# Side-chain changes in a minibinder against a patatin family protein

The target was a patatin family protein from Clostridia.

Target sequence: MAKGESLRSNIHDVALIFEGGGMRASYTAGFVTMLLEQQLYFDYVAGISAGSSHAINYVSRDMLRARLSFTDLVEDPSFGDIRTWLRGQGFFNADYLYSESSLADGVIPLDFETFQRNNAECVIGAFLKNEGHMVYWRKHDYRTIDDLTIRARASSSVPYLMPDTVINGKMYVDGGIGDAIPIDIAEQDGYERFVIVLTRPRGYRHEPPVRLAIVDHFLSQHPVQKEALMTRYLRYNDTLRKIERLEREGKAYIFYPEDVLVRMTEKERDKLMEQYVLGHEHAYKELPLLRRFLDKVKKERSETFAKTGDLKAPLDSVFEQAKRDVLDHKKDNDVSFSKSAASNSHQEKGEEII

Starting binder sequence: MSKKDKKQEKDLKKFLNKAEEAKKIFKAGLDDDEEVAKIISELADYLKNMPADIRPHEKAMKAALKTGDVDDQLDALQDALAFFFNAVYD

The predicted pose of the binder on its target:
Amino acid sequence: MAKGESLRSNIHDVALIFEGGGMRASYTAGFVTMLLEQQLYFDYVAGISAGSSHAINYVSRDMLRARLSFTDLVEDPSFGDIRTWLRGQGFFNADYLYSESSLADGVIPLDFETFQRNNAECVIGAFLKNEGHMVYWRKHDYRTIDDLTIRARASSSVPYLMPDTVINGKMYVDGGIGDAIPIDIAEQDGYERFVIVLTRPRGYRHEPPVRLAIVDHFLSQHPVQKEALMTRYLRYNDTLRKIERLEREGKAYIFYPEDVLVRMTEKERDKLMEQYVLGHEHAYKELPLLRRFLDKVKKERSETFAKTGDLKAPLDSVFEQAKRDVLDHKKDNDVSFSKSAASNSHQEKGEEII
Amino acid sequence: MSKKDKKQEKDLKKFLNKAEEAKKIFKAGLDDDEEVAKIISELADYLKNMPADIRPHEKAMKAALKTGDVDDQLDALQDALAFFFNAVYD
């Protein structure tokens, strides 16, 4: 446990999911700050790319960092531009943005002590450039601030715009290639209810790549990454259909931006701040709907608890009692309703995921 | 793929290859205003036959050349490269 008093969550059985999208996350930073202002503390958060920065800022409970990361930071002389790209440092200056800027004397200091004191799980994912699959990291992988920031860098290492990130001899690129909306890992971790924060409007679908010269230019020497990029729209659109189904079934609340006025590469602070303000206002308009969803899940959890006969048991005890009850019914019943989300691999170091 | 589409793809490839060559040249520094302008002029020429979504970038590079300001020229290149990247990744 980190030094000092542990920070507790007050929302259970619901996974908080952050999609990336570069500076389009300026809009959804407004949702992050609303969650923190309203003291809505989820026990599980997962983020990819810019969504990993949201996850980190959320778990460190830092409203200021959540806003500044996607607004004023672009005015830092070291943020990155065409000149840093020409020098090989990246259009987004990765070494600065995911290291020096986060230090105690940096422009957006990361409160790693508070991050560690928070008991919430924090899942970050990135794509293995040469192996062609996702790797997901968890709270136990972040033993130092450097462990955390290098993994956020890996998740956000957008091909072409940024250099790759190397961790333990493996090369990583942006997780949006493999799994832009990390709902499947949350299901694998036992979650059946979700709050999903997207950086695209309702009804959006990825289109297949149509400019082959551009694709070939970026990826001609990286066949695994090229294949993943060429097929990414299929995986992304399948995930959108899945979360739309979950919403219809009452299992997910989804936050969709309405006024997306910036691209992932936006660098004008005033445009980014306008996006933040719109997103923050939108989040508060949505708050009654969000609370209704969360209250429904809380009610379902209370009803499960009442059936087990343990009204004051900790969450782990209630889960274990419900699990035992299902097992007893399974022995007495020919019909199985349980669709187990069986964990089937070692995830000890986050180096390989099945 | 139409004959027009094939020509546009070829010109895009030339643009991107020249931008990578420029990256190597500019890595040593951006002190030679004439070299920067020459490279931006060549890049703009590869975009002359592009459709309406890309042609504004050709025009922006030409306008930046008229100002004579290296920063304007590099900003126009930045906008073009960001646009092409967004077309693939965004």

All structures and binding effects described here were predicted by computation, and none was measured experimentally.

## Lys23 to Leu

Changing Lys23 to Leu, in the binder's first helix, left predicted affinity about the same, and the starting design remained the running best. The lysine had lain against target Trp85 and Leu86, whereas leucine kept only Leu86. Greater hydrophobicity brought no evident benefit here.

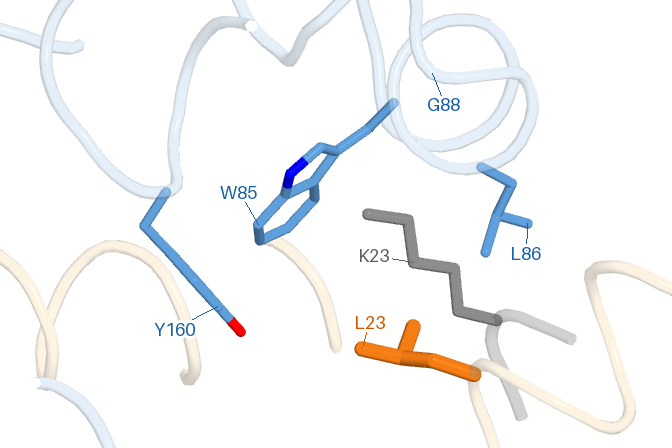
Lys23 to Leu, with the old side chain gray, the new one orange, and target residues including Trp85 and Leu86 blue. These views use one predicted model apiece and draw its polar contacts as dashes; the text follows the consensus of the predictions, so the two can differ.

## Leu77 to Phe

Leu77 to Phe, in the fourth helix, was predicted to boost binding greatly, and this variant became the running best. Both side chains rested on target Ile82, though the broad aromatic ring may have covered it more fully. Elsewhere, binder Asn17 gained a hydrogen bond to target His217.

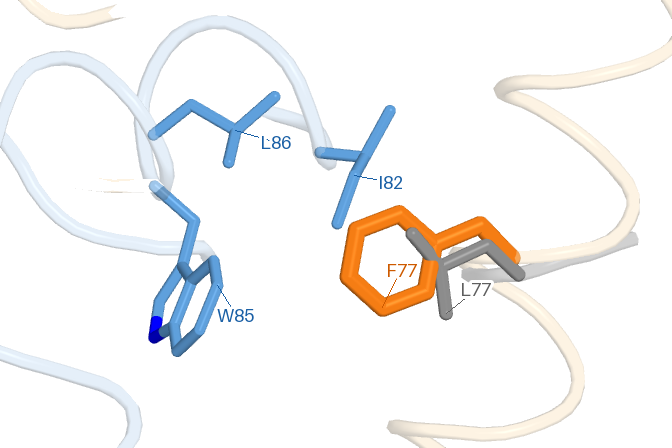
Leu77 to Phe beside target Ile82, Trp85 and Leu86.

## Phe26 to Gln

With Phe26 to Gln, in the first helix, the design ranked lower than the running best. Phenylalanine had packed against target Leu86, while glutamine only grazed Leu86 and Arg87. A polar amide was probably a poor partner for the leucine.

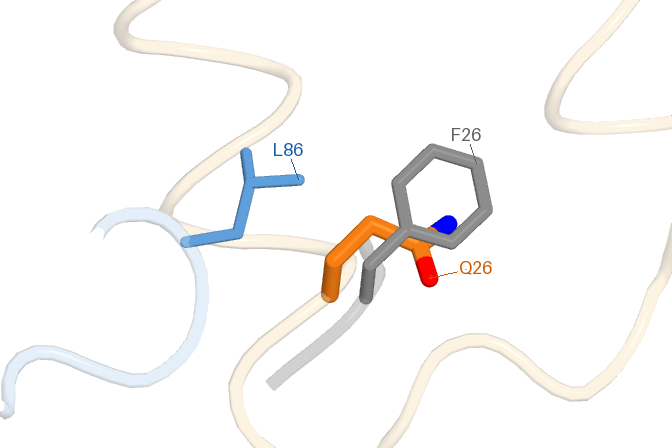
Phe26 to Gln beside target Leu86.

## Leu16 to Val and Ala22 to Arg

Predicted affinity decreased sharply with two changes in the first helix, Leu16 to Val and Ala22 to Arg. The shorter valine still met target Ile214 and His217 but no longer reached Phe218. Ala22 had skimmed target Leu86, and arginine found no lasting partner. Lost hydrophobic packing was a plausible cause, but neither change was tested alone.

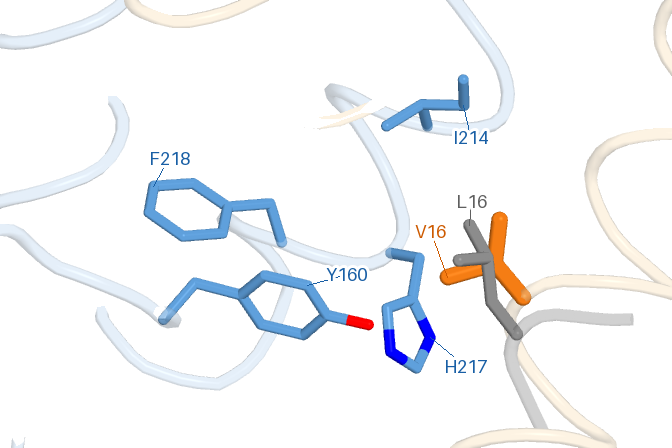
Leu16 to Val near target Ile214, His217 and Phe218.

## Glu20 to Asp and Leu81 to Met

The predicted effect of Glu20 to Asp with Leu81 to Met was positive, and both joined Phe77 in the running best. In the first helix, glutamate had hydrogen-bonded to target Tyr160. The shorter aspartate kept that bond, packed against the tyrosine and added a bond to target His217. In the fourth helix, flexible methionine retained target Trp85 and traded Tyr160 for Ile82. Either change, or both, could have supplied the gain.

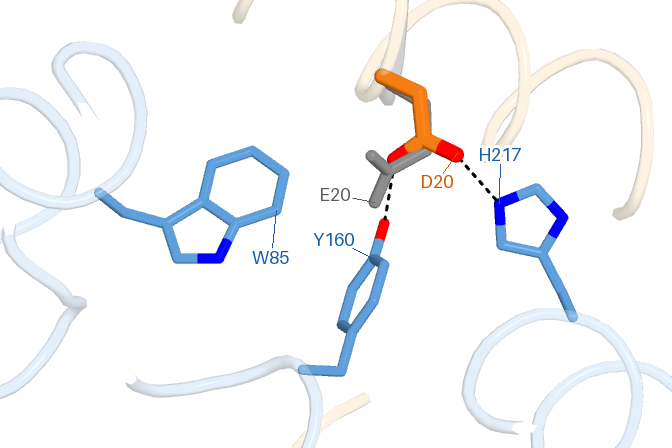
Glu20 to Asp among target Trp85, Tyr160 and His217.

## Ala19 to Leu and Asn86 to Arg

Together, Ala19 to Leu and Asn86 to Arg were predicted to diminish binding. Position 19 touched target Trp85 with either side chain. In the fourth helix, arginine preserved the asparagine's hydrogen bond to target Thr265 but brought a positive charge close to target Arg263. That repulsion may have contributed, as may binder Asp20's loss of contact with target Tyr160.

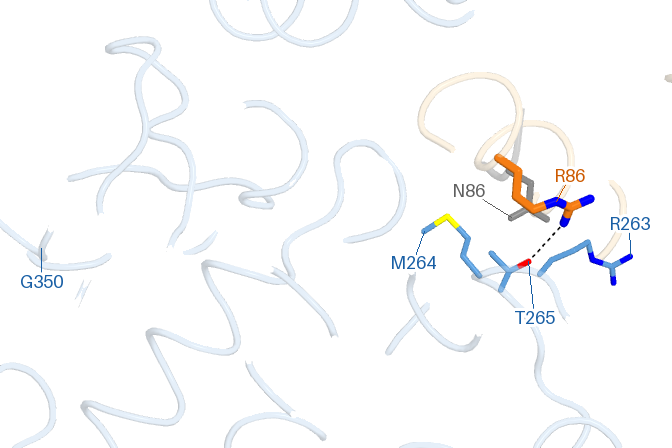
Asn86 to Arg near target Arg263, Met264 and Thr265.

## Phe85 to Tyr

The variant carrying Phe85 to Tyr, in the fourth helix, ranked lower. Tyrosine kept target Leu161 and Phe218 but exchanged Trp85, Phe91 and Tyr160 for Val158, Pro159 and Met264. It formed a hydrogen bond to the backbone of target Pro159, while binder Tyr89 lost its own. The added hydroxyl thus seemed to cost aromatic contacts while merely replacing an existing bond.

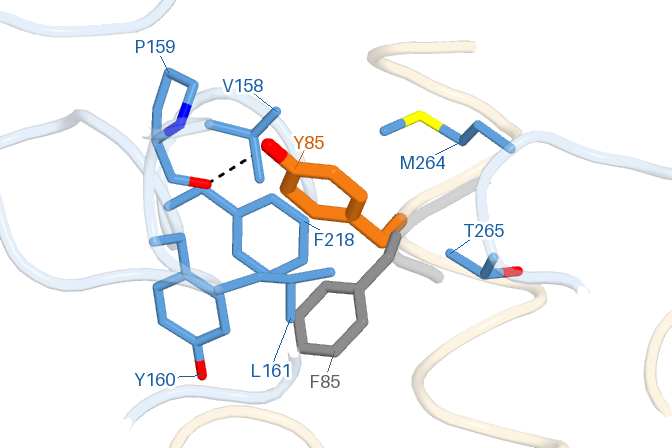
Phe85 to Tyr among target Pro159, Tyr160, Leu161 and Phe218.

## Asp20 to Tyr and Ala82 to Ile

Pairing Asp20 to Tyr with Ala82 to Ile had a negative predicted effect. The bulky tyrosine only brushed target Tyr160 and His217, where aspartate had made hydrogen bonds. In the fourth helix, isoleucine settled against target Phe91, which alanine had scarcely reached. The lost bonds may have outweighed the added packing.

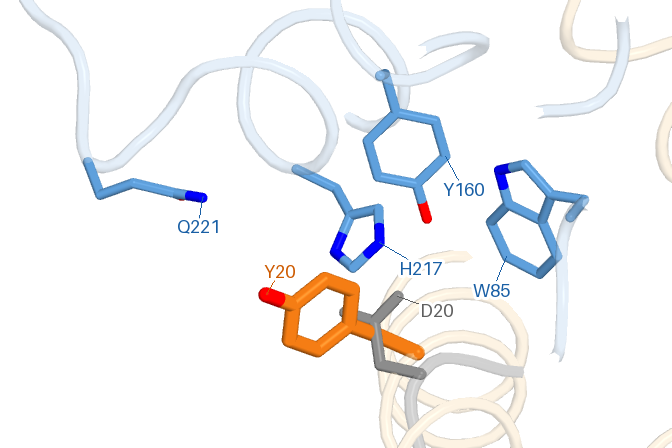
Asp20 to Tyr near target Trp85, Tyr160 and His217.

## Lys13 to Asp and Phe84 to Leu

Predicted affinity hardly moved with Lys13 to Asp and Phe84 to Leu, so neither was kept. Lysine had made only glancing contact with target Ala213, whereas aspartate hydrogen-bonded to target His217. The smaller leucine loosened the contact that Phe84 had made with target Ile214. A gain and a loss may have cancelled, or both may have mattered little.

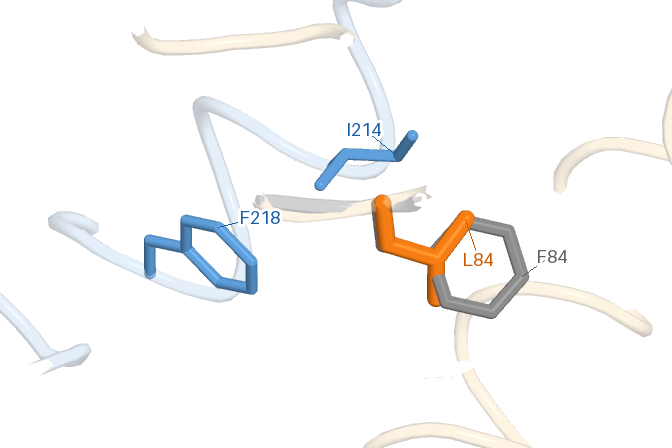
Phe84 to Leu beside target Ile214 and Phe218.

## Phe84 to Trp and Val88 to Asn

Phe84 to Trp and Val88 to Asn, late in the fourth helix, were predicted to diminish binding greatly. Tryptophan kept target Ile214 and added Tyr160 and Phe218. Asparagine gave up the valine's contacts with target Ile214, Val215, Phe218 and Arg232, bonding instead to the backbone of Val210. Placing an amide at this hydrophobic patch was probably costly, though the large indole may also have disturbed binder Phe85, which lost target Phe218.

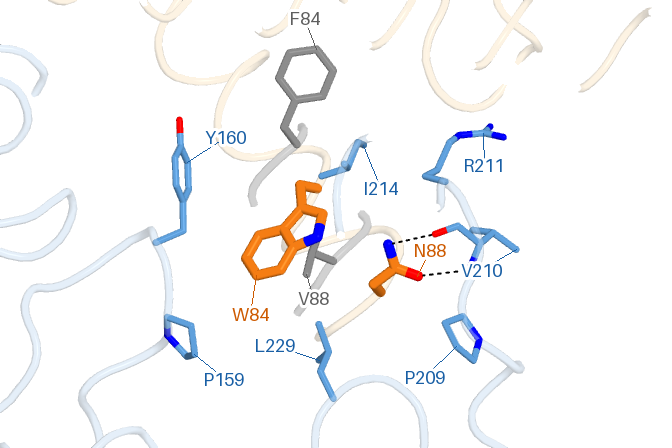
Phe84 to Trp and Val88 to Asn near target Tyr160, Val210 and Ile214.

## Ile54 to Trp and Asn86 to Ile

Combining Ile54 to Trp with Asn86 to Ile gave a variant that ranked far lower. In the third helix, tryptophan leaned on target Arg211 and Ile214, where Ile54 had only grazed Arg211. Isoleucine at 86 met target Met264 and Thr265, but its side chain could not hydrogen-bond to the threonine. The binder also shifted on the target, and its Asp20 lost the bond to target Tyr160, so the damage may have spread beyond either site.

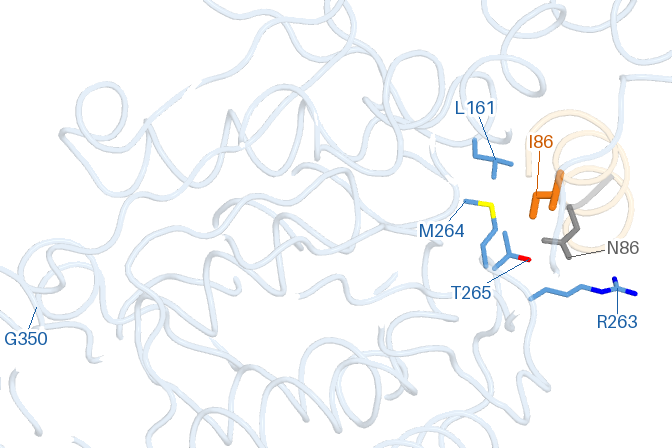
Asn86 to Ile near target Arg263, Met264 and Thr265.

## Ala22 to Tyr and Asp90 to His

The predicted effect of Ala22 to Tyr with Asp90 to His was neutral, and the running best stood. Tyrosine made firmer contact with target Leu86 than alanine had. At the binder's C-terminus, histidine forfeited the aspartate's salt bridges to target Arg24 and Arg200, although its backbone hydrogen-bonded to both. Those bonds or the new packing may have compensated.

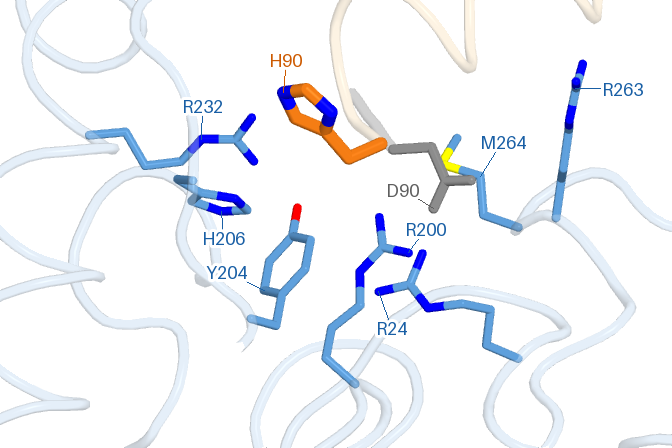
Asp90 to His among target Arg24, Arg200 and His206.

## Asp71 to Asn

Asp71 to Asn, in the fourth helix, ranked level with the running best and was not carried forward. A salt bridge to target Arg83 became a hydrogen bond, suggesting that a neutral polar partner was sufficient there.

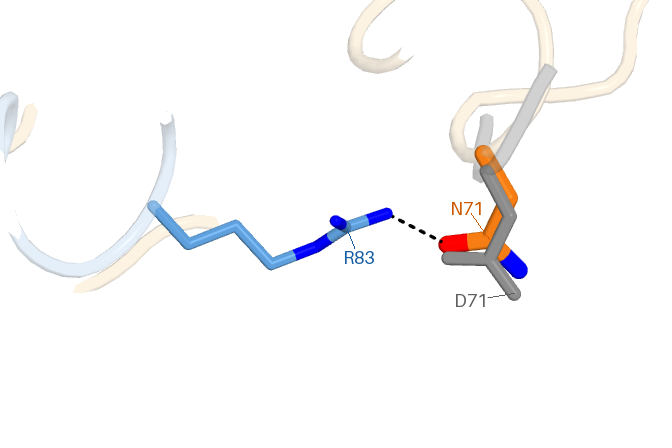
Asp71 to Asn beside target Arg83.

## Asn17 to Lys and Phe77 to Leu

With Asn17 to Lys and Phe77 to Leu, predicted affinity was essentially unchanged, and the running best was retained. Either residue at 17 only skimmed target His217. Leucine at 77 kept target Ile82 but lost Leu86. The contacts did not explain why undoing an earlier large gain cost so little, though Lys17, Asp20 or Met81 might have reduced the need for the ring.

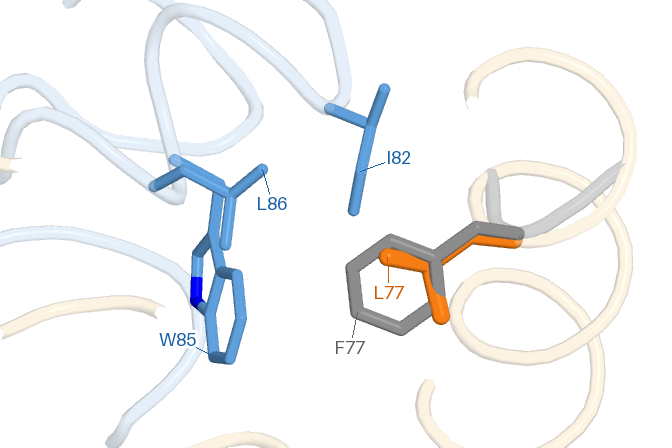
Phe77 to Leu beside target Ile82, Trp85 and Leu86.

## The final design and the target's preferences

The best design overall carried Glu20 to Asp, Leu77 to Phe and Leu81 to Met, and it ranked far higher than the start.

Final sequence: MSKKDKKQEKDLKKFLNKADEAKKIFKAGLDDDEEVAKIISELADYLKNMPADIRPHEKAMKAALKTGDVDDQLDAFQDAMAFFFNAVYD

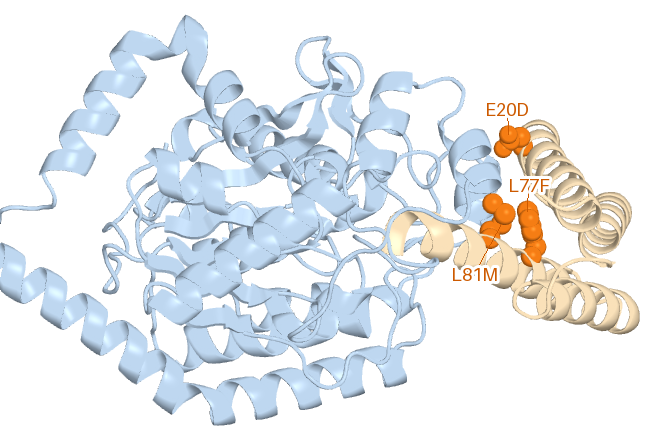
The final complex, with the target pale blue, the binder pale orange and the side chains that differ from the start as orange spheres.

The predictions favored a binder whose first and fourth helices covered two hydrophobic regions. Binder Phe26, Phe77 and Met81 covered the patch formed by target Ile82, Trp85 and Leu86, although the advantage of Phe77 appeared to depend on context. Binder Leu16, Phe84, Phe85, Val88 and Tyr89 gathered around target Ile214, Phe218 and the loop bearing Pro159. Among polar contacts, the favored design had short hydrogen-bonding side chains at 20 and 86, facing target Tyr160 and His217 and target Thr265 respectively. Negative charge seemed dispensable at 71, and possibly at 90.

The predictions argued against glutamine at binder position 26 and tyrosine at 85. With less certainty, because the changes came in pairs, they also disfavored a shorter side chain at 16, a bulky one at 20, a polar one at 88, and a positive or purely hydrophobic one at 86.